# Tuning a nanobody against a Xenorhabdus toxin-antitoxin protein

The target is a toxin-antitoxin protein from Xenorhabdus, or possibly one domain of it.

Target sequence: MTTTRLTVWQVIAAALLKRHFGLNLTDTVLCETGTVAALIARGVRPSEAINELVDKYDLIRLNTQVILRSTPYLDIHDELTVIFDSGLADRLFRQTGQ

Starting nanobody, numbered sequentially rather than by an antibody scheme: QVQLVESGGGLVQAGGSLRLSCAASGSIRRVNNMGWYRQAPGKQRELVAAITIFGKIHYGDFVKGRFTISRGNAKNTVYLQMNSLSVEDTAVYYCAARVVLSGYYLEEYWGQGTQVTVSS

Predicted starting complex, target first:
């Protein structure tokens, strides 16, 4: 159950955290609107913000396949993957009225 | 391969205090979340307190400042300090953890539970 309105940025961040690290957005500072607003103003992408958490907390990227990933870091391709694989694009367009 | 061992439960009078401990052992690369849930007879299991790898703490609404979760100096250990206990706190308290294993998979583990009984 969610009772909080999330920015498009936060919806993407939440999907990345869950898929790659098994963490919820509410476990992190990224659930805070002021923090996210500052990141957006700086031009920081969701993947880049999460990479800062990877460095700070030595997060371990989960392996959901036989082949191990070579990097704990996310990039724009990871963002695009969560947007399109989960139907997130449809939800985001409807949620924003765009 | 992972085992959670709880201790510290027992019988206490209303208004009293107890301290629960839980240690996770086994082939653990990282503990993402660790904490306590409780279940009274005929009720659903509910969150008491949990702490994440980021140090963020979540409490159940019923806690109302009476309980405090903390990490121990020992690896993968958490404590629950329970103060101002009432009969309504009587339940089996379960330690639970979400952990990343050596194979880079996330799994959830539960302890066997420890009985807390508060007498009036």
């Amino acid at each position: 159950m969610t009772t909080t309105r999330l920015t498009v940025w936060q919806v993407i961040a939440a999907a990345l955290l869950k898929r790659h690290f098994g963490l919820n957005l509410t476990d992190t500072v990224l659930c805070e609107t002021g923090t996210v607003a500052a990141l957006i103003a700086r031009g920081v992408r969701p993947s880049e913000a999460i990479n800062e958490l990877v460095d700070k907390y030595d997060l371990i990227r989960l392996n959901t396949q036989v082949i191990l990933r070579s990097t704990p870091y996310l990039d724009i391709h990871d963002e695009l993957t969560v947007i399109f694989d989960s139907g997130l694009a449809d939800r985001l367009f409807r949620q924003t009225g765009q | 391969q992972v085992q959670l061992v709880e201790s510290g439960g027992g019988l206490v009078q209303a208004g009293g205090s107890l301290r629960l401990s839980c240690a996770a052992s086994g082939s653990i690369r990282r503990v993402n979340n660790m904490g306590w849930y409780r279940q009274a007879p005929g009720k659903q299991r509910e969150l008491v307190a949990a702490i994440t790898i980021f140090g963020k703490i979540h409490y159940g609404d019923f806690v109302k400042g009476r309980f405090t979760i903390s990490r121990g100096n020992a690896k993968n250990t958490v404590y629950l300090q329970m103060n101002s206990l009432s009969v309504e706190d009587t339940a089996v308290y379960y330690c639970a953890a979400r952990v990343v294993l050596s194979g880079y998979y996330l799994e959830e583990y539960w302890g066997q539970g420890t009985q807390v009984t508060v007498s009036s």

Nothing here has been measured: every structure and every effect on binding is a computed prediction.

## Around the target's Leu23 and Asp27

The first mutant has lysine in place of Asn33 in the nanobody's CDR1 loop and tyrosine in place of Thr52 in CDR2. It is a far poorer predicted binder than the starting design, which remains the baseline. Asn33 grazes the target's Leu23 and Asp27, and Thr52 rests against that same aspartate. The mutant cannot be placed reliably on the target, perhaps because the larger side chains crowd this spot, though either change could be responsible.

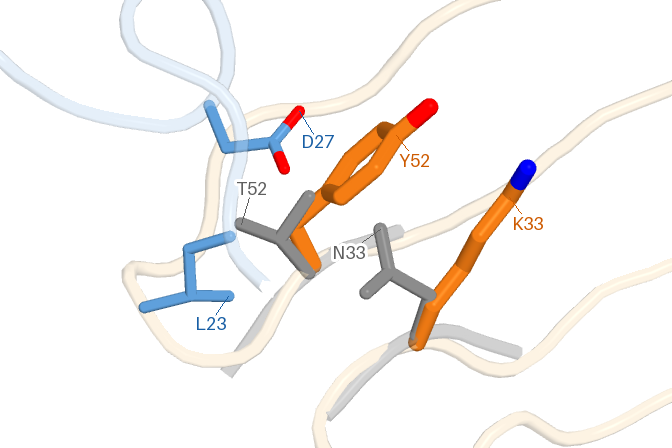
Lysine in place of Asn33 and tyrosine in place of Thr52, with old side chains gray, new ones orange and the target's Leu23 and Asp27 blue. Here and below, any dashes link polar atoms that lie close in one sampled model; some don't hold up in repeat predictions, and the text doesn't count them.

With leucine in place of Asn32 in CDR1, predicted affinity is higher, and this mutant becomes the baseline. Asparagine hydrogen-bonds to the backbone of the target's Phe21 and touches Leu23. Leucine gives up that bond but lies against both Gly22 and Leu23, while the nanobody's Arg98 gains a hydrogen bond to the Gly22 backbone. Nonpolar contact seems to suit this patch.

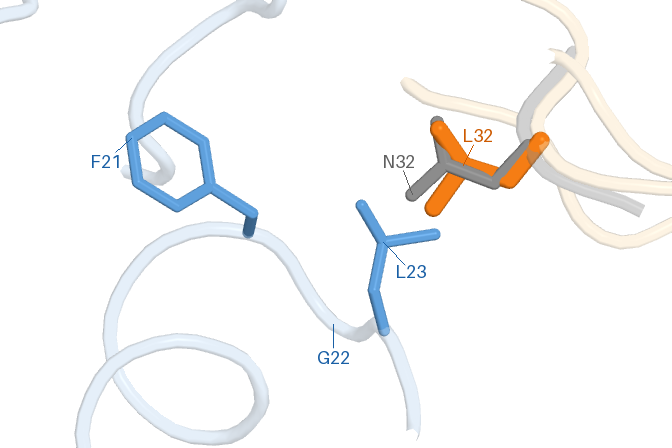
Leucine in place of Asn32, beside the target's Phe21, Gly22 and Leu23.

## Along the target loop from Asp58 to Asn63

Leucine in place of Ile53 in CDR2, together with aspartate in place of Tyr104 in CDR3, leaves predicted affinity about the same, so neither is kept. Leu53 only brushes the target's Leu59, which isoleucine sits against. Asp104 loses tyrosine's packing against the target's Asn63 but retains the Ile60 contact and a backbone-to-backbone hydrogen bond with Asn63, suggesting that the ring is dispensable.

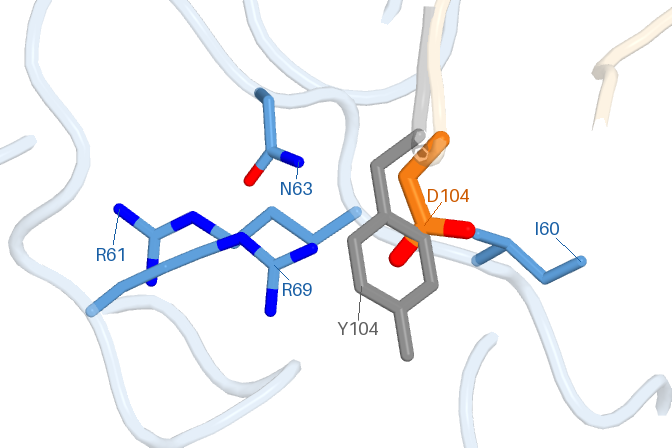
Aspartate in place of Tyr104, with the target's Ile60, Arg61, Asn63 and Arg69.

Glutamine in place of Tyr104 is predicted to be tolerated, without improving on the baseline, which stays. Glutamine preserves tyrosine's contacts with the target's Ile60 and Asn63 and adds a hydrogen bond to the Arg61 backbone. That bond may simply repay the cost of taking polar groups out of water.

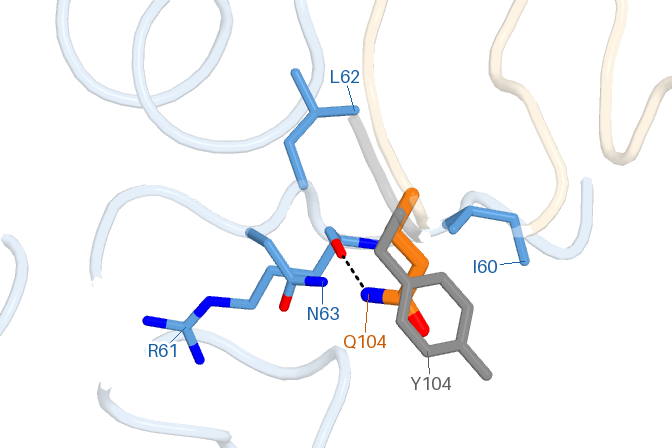
Glutamine in place of Tyr104, alongside target residues Ile60 to Asn63.

The next mutant carries leucine in place of both Val100 and Tyr105 in CDR3. The predicted effect is strongly negative, and the pair is dropped. In the baseline, Val100 nestles against the target's Ile60 and Leu62, while Tyr105 just reaches Leu62. No convincing complex emerges for the mutant. A longer side chain may not fit at 100, but the loss of the tyrosine could also matter.

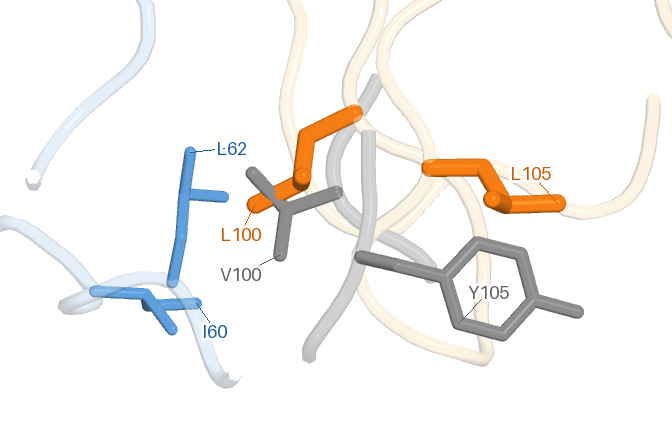
Leucine in place of Val100 and of Tyr105, near the target's Ile60 and Leu62.

Histidine in place of Arg30 in CDR1 and isoleucine in place of Tyr104 are together predicted to be very damaging, and are not kept. Arg30 normally hydrogen-bonds to the backbone of the target's Asp58, Tyr104 bonds to Asn63, and both lean on Ile60. Disturbing two holds on one loop may be too much, but the mutant's placement is too uncertain to show which fails.

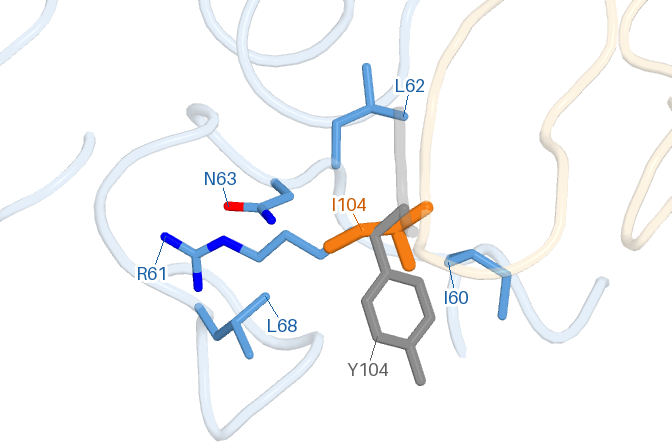
Isoleucine in place of Tyr104, with target residues Ile60 to Asn63 and Leu68.

With lysine in place of Arg30 and glutamate in place of Ile57 in CDR2, the predicted effect is neutral and the baseline stands. Lysine, another long hydrogen-bond donor, reproduces arginine's bond to the target's Asp58 backbone and its contact with Ile60. Neither residue at nanobody position 57 makes lasting contact with the target.

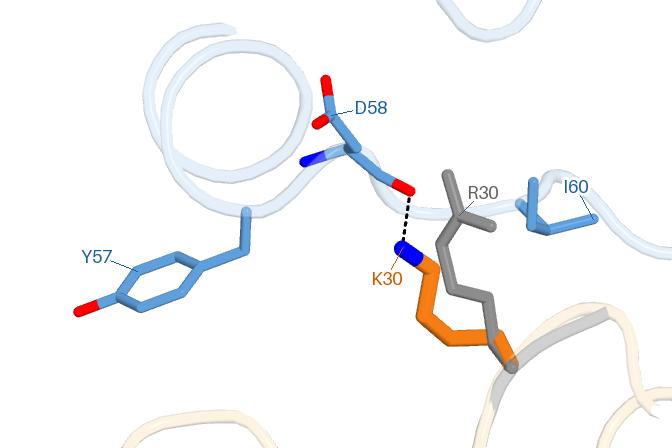
Lysine in place of Arg30, by the target's Tyr57, Asp58 and Ile60.

Valine in place of Leu32 plus proline in place of Tyr104 gives a much poorer predicted binder, which is set aside. It has no dependable bound arrangement, so the reasons are conjecture. Valine may be too short to cover the target's Gly22 and Leu23 as leucine does. Proline restricts the backbone and lacks an amide hydrogen, which could spoil the pairing with the target's Asn63.

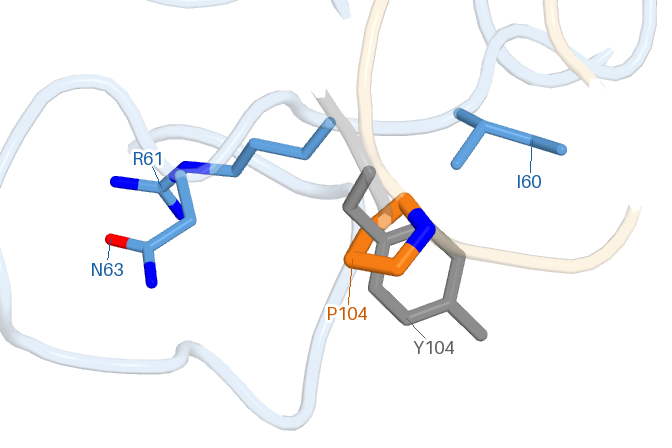
Proline in place of Tyr104, near the target's Ile60, Arg61 and Asn63.

## Target residues Lys18 to Glu32 and the neighboring loop

Given leucine in place of Arg29 in CDR1 and asparagine in place of Arg98 in CDR3, predicted affinity is lower, so both arginines stay. Leu29 still touches the target's Ile60, as arginine does. Asn98 removes a positive charge from beside the target's Lys18, but the hydrogen bond to Gly22 disappears, as does the contact between the nanobody's Leu32 and that glycine. These losses plausibly outweigh any relief from repulsion, although the two changes are not tested separately.

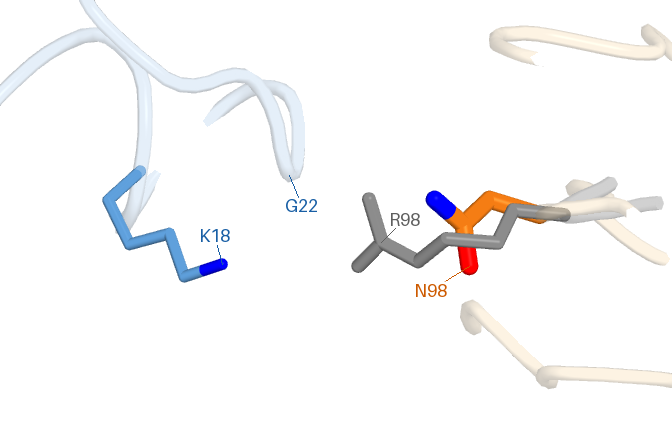
Asparagine in place of Arg98, with the target's Lys18 and Gly22.

Tryptophan in place of Phe54 in CDR2 is predicted to be severely damaging and is discarded. Phenylalanine bridges two stretches of the target, touching Leu23, Asp27 and Thr28 in one and Tyr57 and Leu59 in the other. The mutant finds no reliable position on the target, suggesting that the double ring is too bulky for this space.

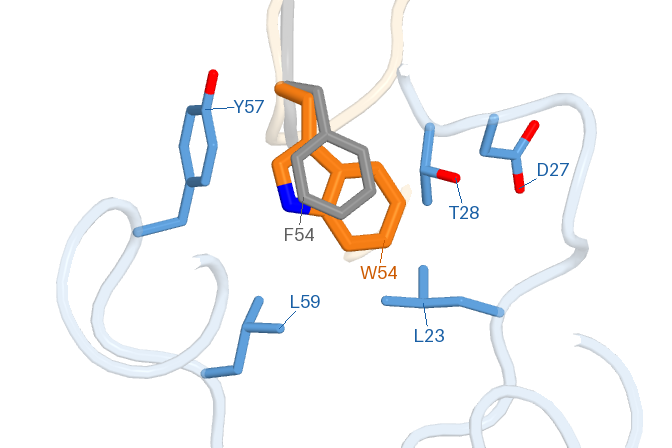
Tryptophan in place of Phe54, overlaid on the baseline's pose among the target's Leu23, Asp27, Thr28, Tyr57 and Leu59.

Glutamine in place of Arg30, combined with tyrosine in place of His58 in CDR2, makes a better predicted binder and a new baseline. Gln30 keeps the bond to the target's Asp58 backbone and the Ile60 contact, adds a bond to the Ile60 backbone, and touches Leu59. Where histidine only skims the target's Thr26 and Asp27, Tyr58 hydrogen-bonds to the Thr26 backbone and to Asp27. Glutamine's ability to both donate and accept bonds may help, as may tyrosine's longer reach.

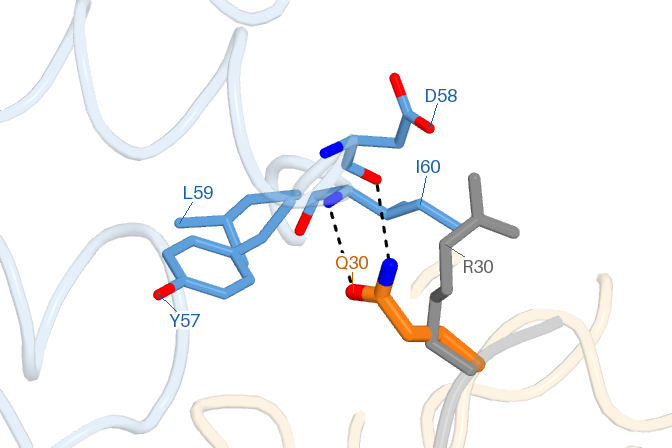
Glutamine in place of Arg30, along target residues Tyr57 to Ile60.

For valine in place of Ile53 and tyrosine in place of Gly103 in CDR3, the predicted effect is negative, and neither is adopted. Valine still rests on the target's Leu59, while Tyr103 loses only glycine's faint contact with the target's Asn63. The nanobody's Gln30 even gains a bond to the target's Tyr57 backbone. The contacts do not explain the decline.

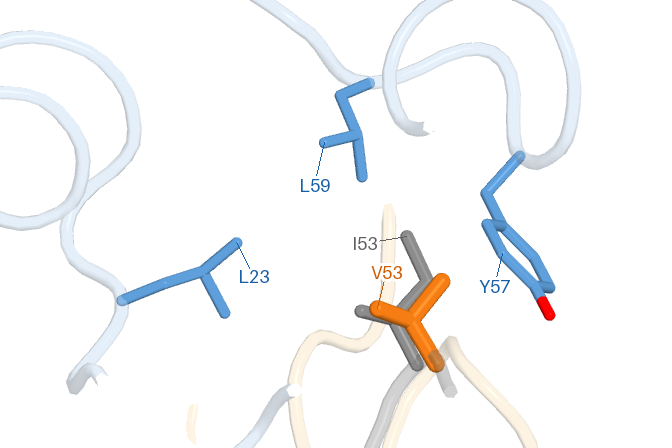
Valine in place of Ile53, near the target's Leu23, Tyr57 and Leu59.

Isoleucine in place of Phe54, paired with alanine in place of Leu106 in CDR3, is predicted to be advantageous, and both enter the baseline. Ile54 leaves the target's Leu23 and Leu59, keeps Asp27, Thr28 and Tyr57, and picks up Val29. Ala106 only grazes the target's Gly22 and Leu62, whereas leucine sits against Leu62.

Nearby, the nanobody's Asn33 gains a hydrogen bond to the target's Asp27, Thr52 bonds to that aspartate's backbone, and Lys56 forms a salt bridge with the target's Glu32. In exchange, Lys56 loses its bond to the target's Thr26 and its packing against Asp27, and Tyr58 loses its Asp27 bond. A smaller residue at 54 may let CDR2 settle differently, though a contribution from Ala106 cannot be excluded.

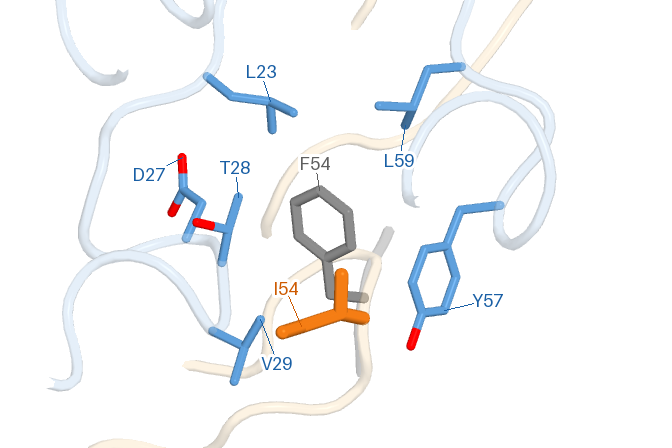
Isoleucine in place of Phe54, among the target's Leu23, Asp27, Thr28, Val29, Tyr57 and Leu59.

With aspartate in place of Asn33, predicted affinity is far lower, so asparagine stays. Asn33 touches and hydrogen-bonds to the target's Asp27, whereas aspartate makes no stable contact. The two are nearly identical in shape, which points to repulsion between negative charges. Despite a few new contacts elsewhere, the nanobody's Thr52 also loses its Asp27 bond, and Leu32 comes away from the target's Gly22 and Leu23.

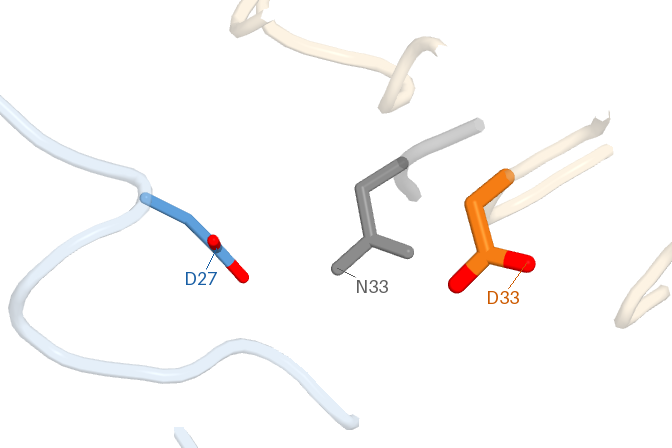
Aspartate in place of Asn33, beside the target's Asp27.

## From the target's Leu59 to Gln65

Tryptophan in place of Ile53 and isoleucine in place of Ala106 yield a far poorer predicted binder, and the baseline holds. Ile53 lies against the target's Leu59, and Ala106 only just meets Gly22 and Leu62. Added bulk at either site could obstruct the fit, but there is no trustworthy modelled complex to inspect.

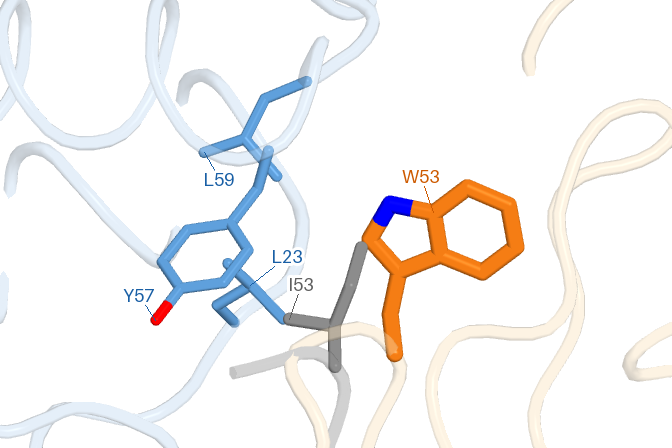
Tryptophan in place of Ile53, with the target's Leu23, Tyr57 and Leu59.

Asparagine in place of Gly103 leaves predicted affinity essentially unchanged and is not carried forward. It trades a glancing contact with the target's Gln65 for one with Asn63, as might be expected at the rim of an interface.

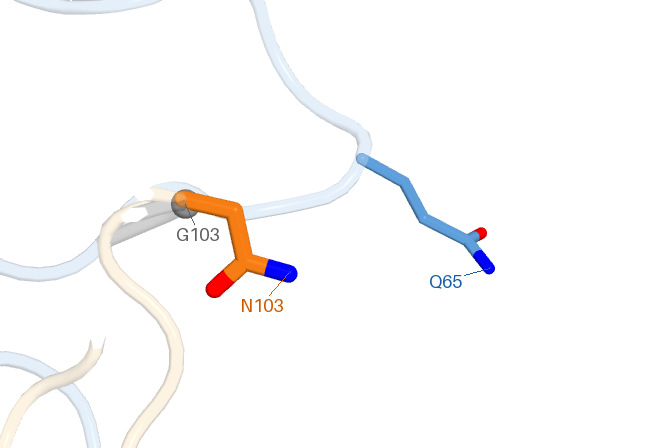
Asparagine in place of Gly103, with the target's Gln65.

## The interface as a whole

The best design carries Gln30, Leu32, Ile54, Tyr58 and Ala106. It is a far better predicted binder than the starting nanobody, and its interface is modelled with confidence.

Final sequence: QVQLVESGGGLVQAGGSLRLSCAASGSIRQVLNMGWYRQAPGKQRELVAAITIIGKIYYGDFVKGRFTISRGNAKNTVYLQMNSLSVEDTAVYYCAARVVLSGYYAEEYWGQGTQVTVSS

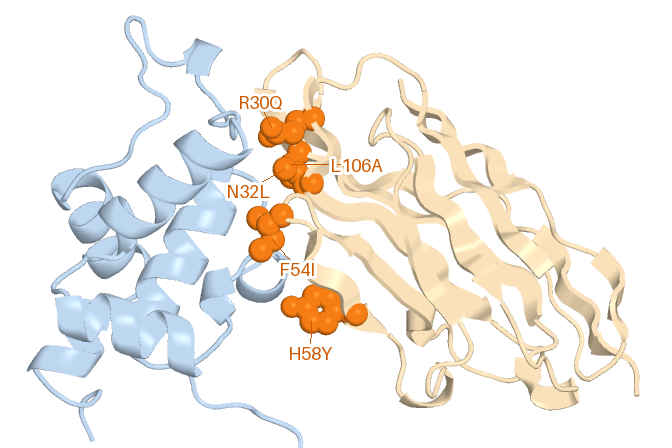
The final complex, with the target pale blue, the nanobody pale orange and the side chains that differ from the start as orange spheres.

The predictions favor a binder that holds two stretches of this target at once. On the first, they favor a nonpolar leucine at nanobody position 32 over the target's Gly22 and Leu23, and compact, neutral hydrogen-bond donors at 33 and 52 for Asp27. In the best design, a medium-sized hydrophobic residue at 54 sits between the stretches, while Tyr58 bonds to the target's Thr26 backbone and Lys56 pairs with its Glu32.

On the target loop from Asp58 to Asn63, they favor backbone hydrogen bonds alongside hydrophobic contact. The nanobody's Gln30 supplies such bonds, while Ile53 and Val100 cover the target's Leu59, Ile60 and Leu62. Position 104 pairs with Asn63 through its own backbone and accepts tyrosine, glutamine or aspartate.

The predictions argue most clearly against aspartate at 33 and tryptophan at 54, each tested alone. Paired changes also suggest caution with extra bulk at 33, 52, 53 or 100, with proline or isoleucine at 104, and with removing Arg98.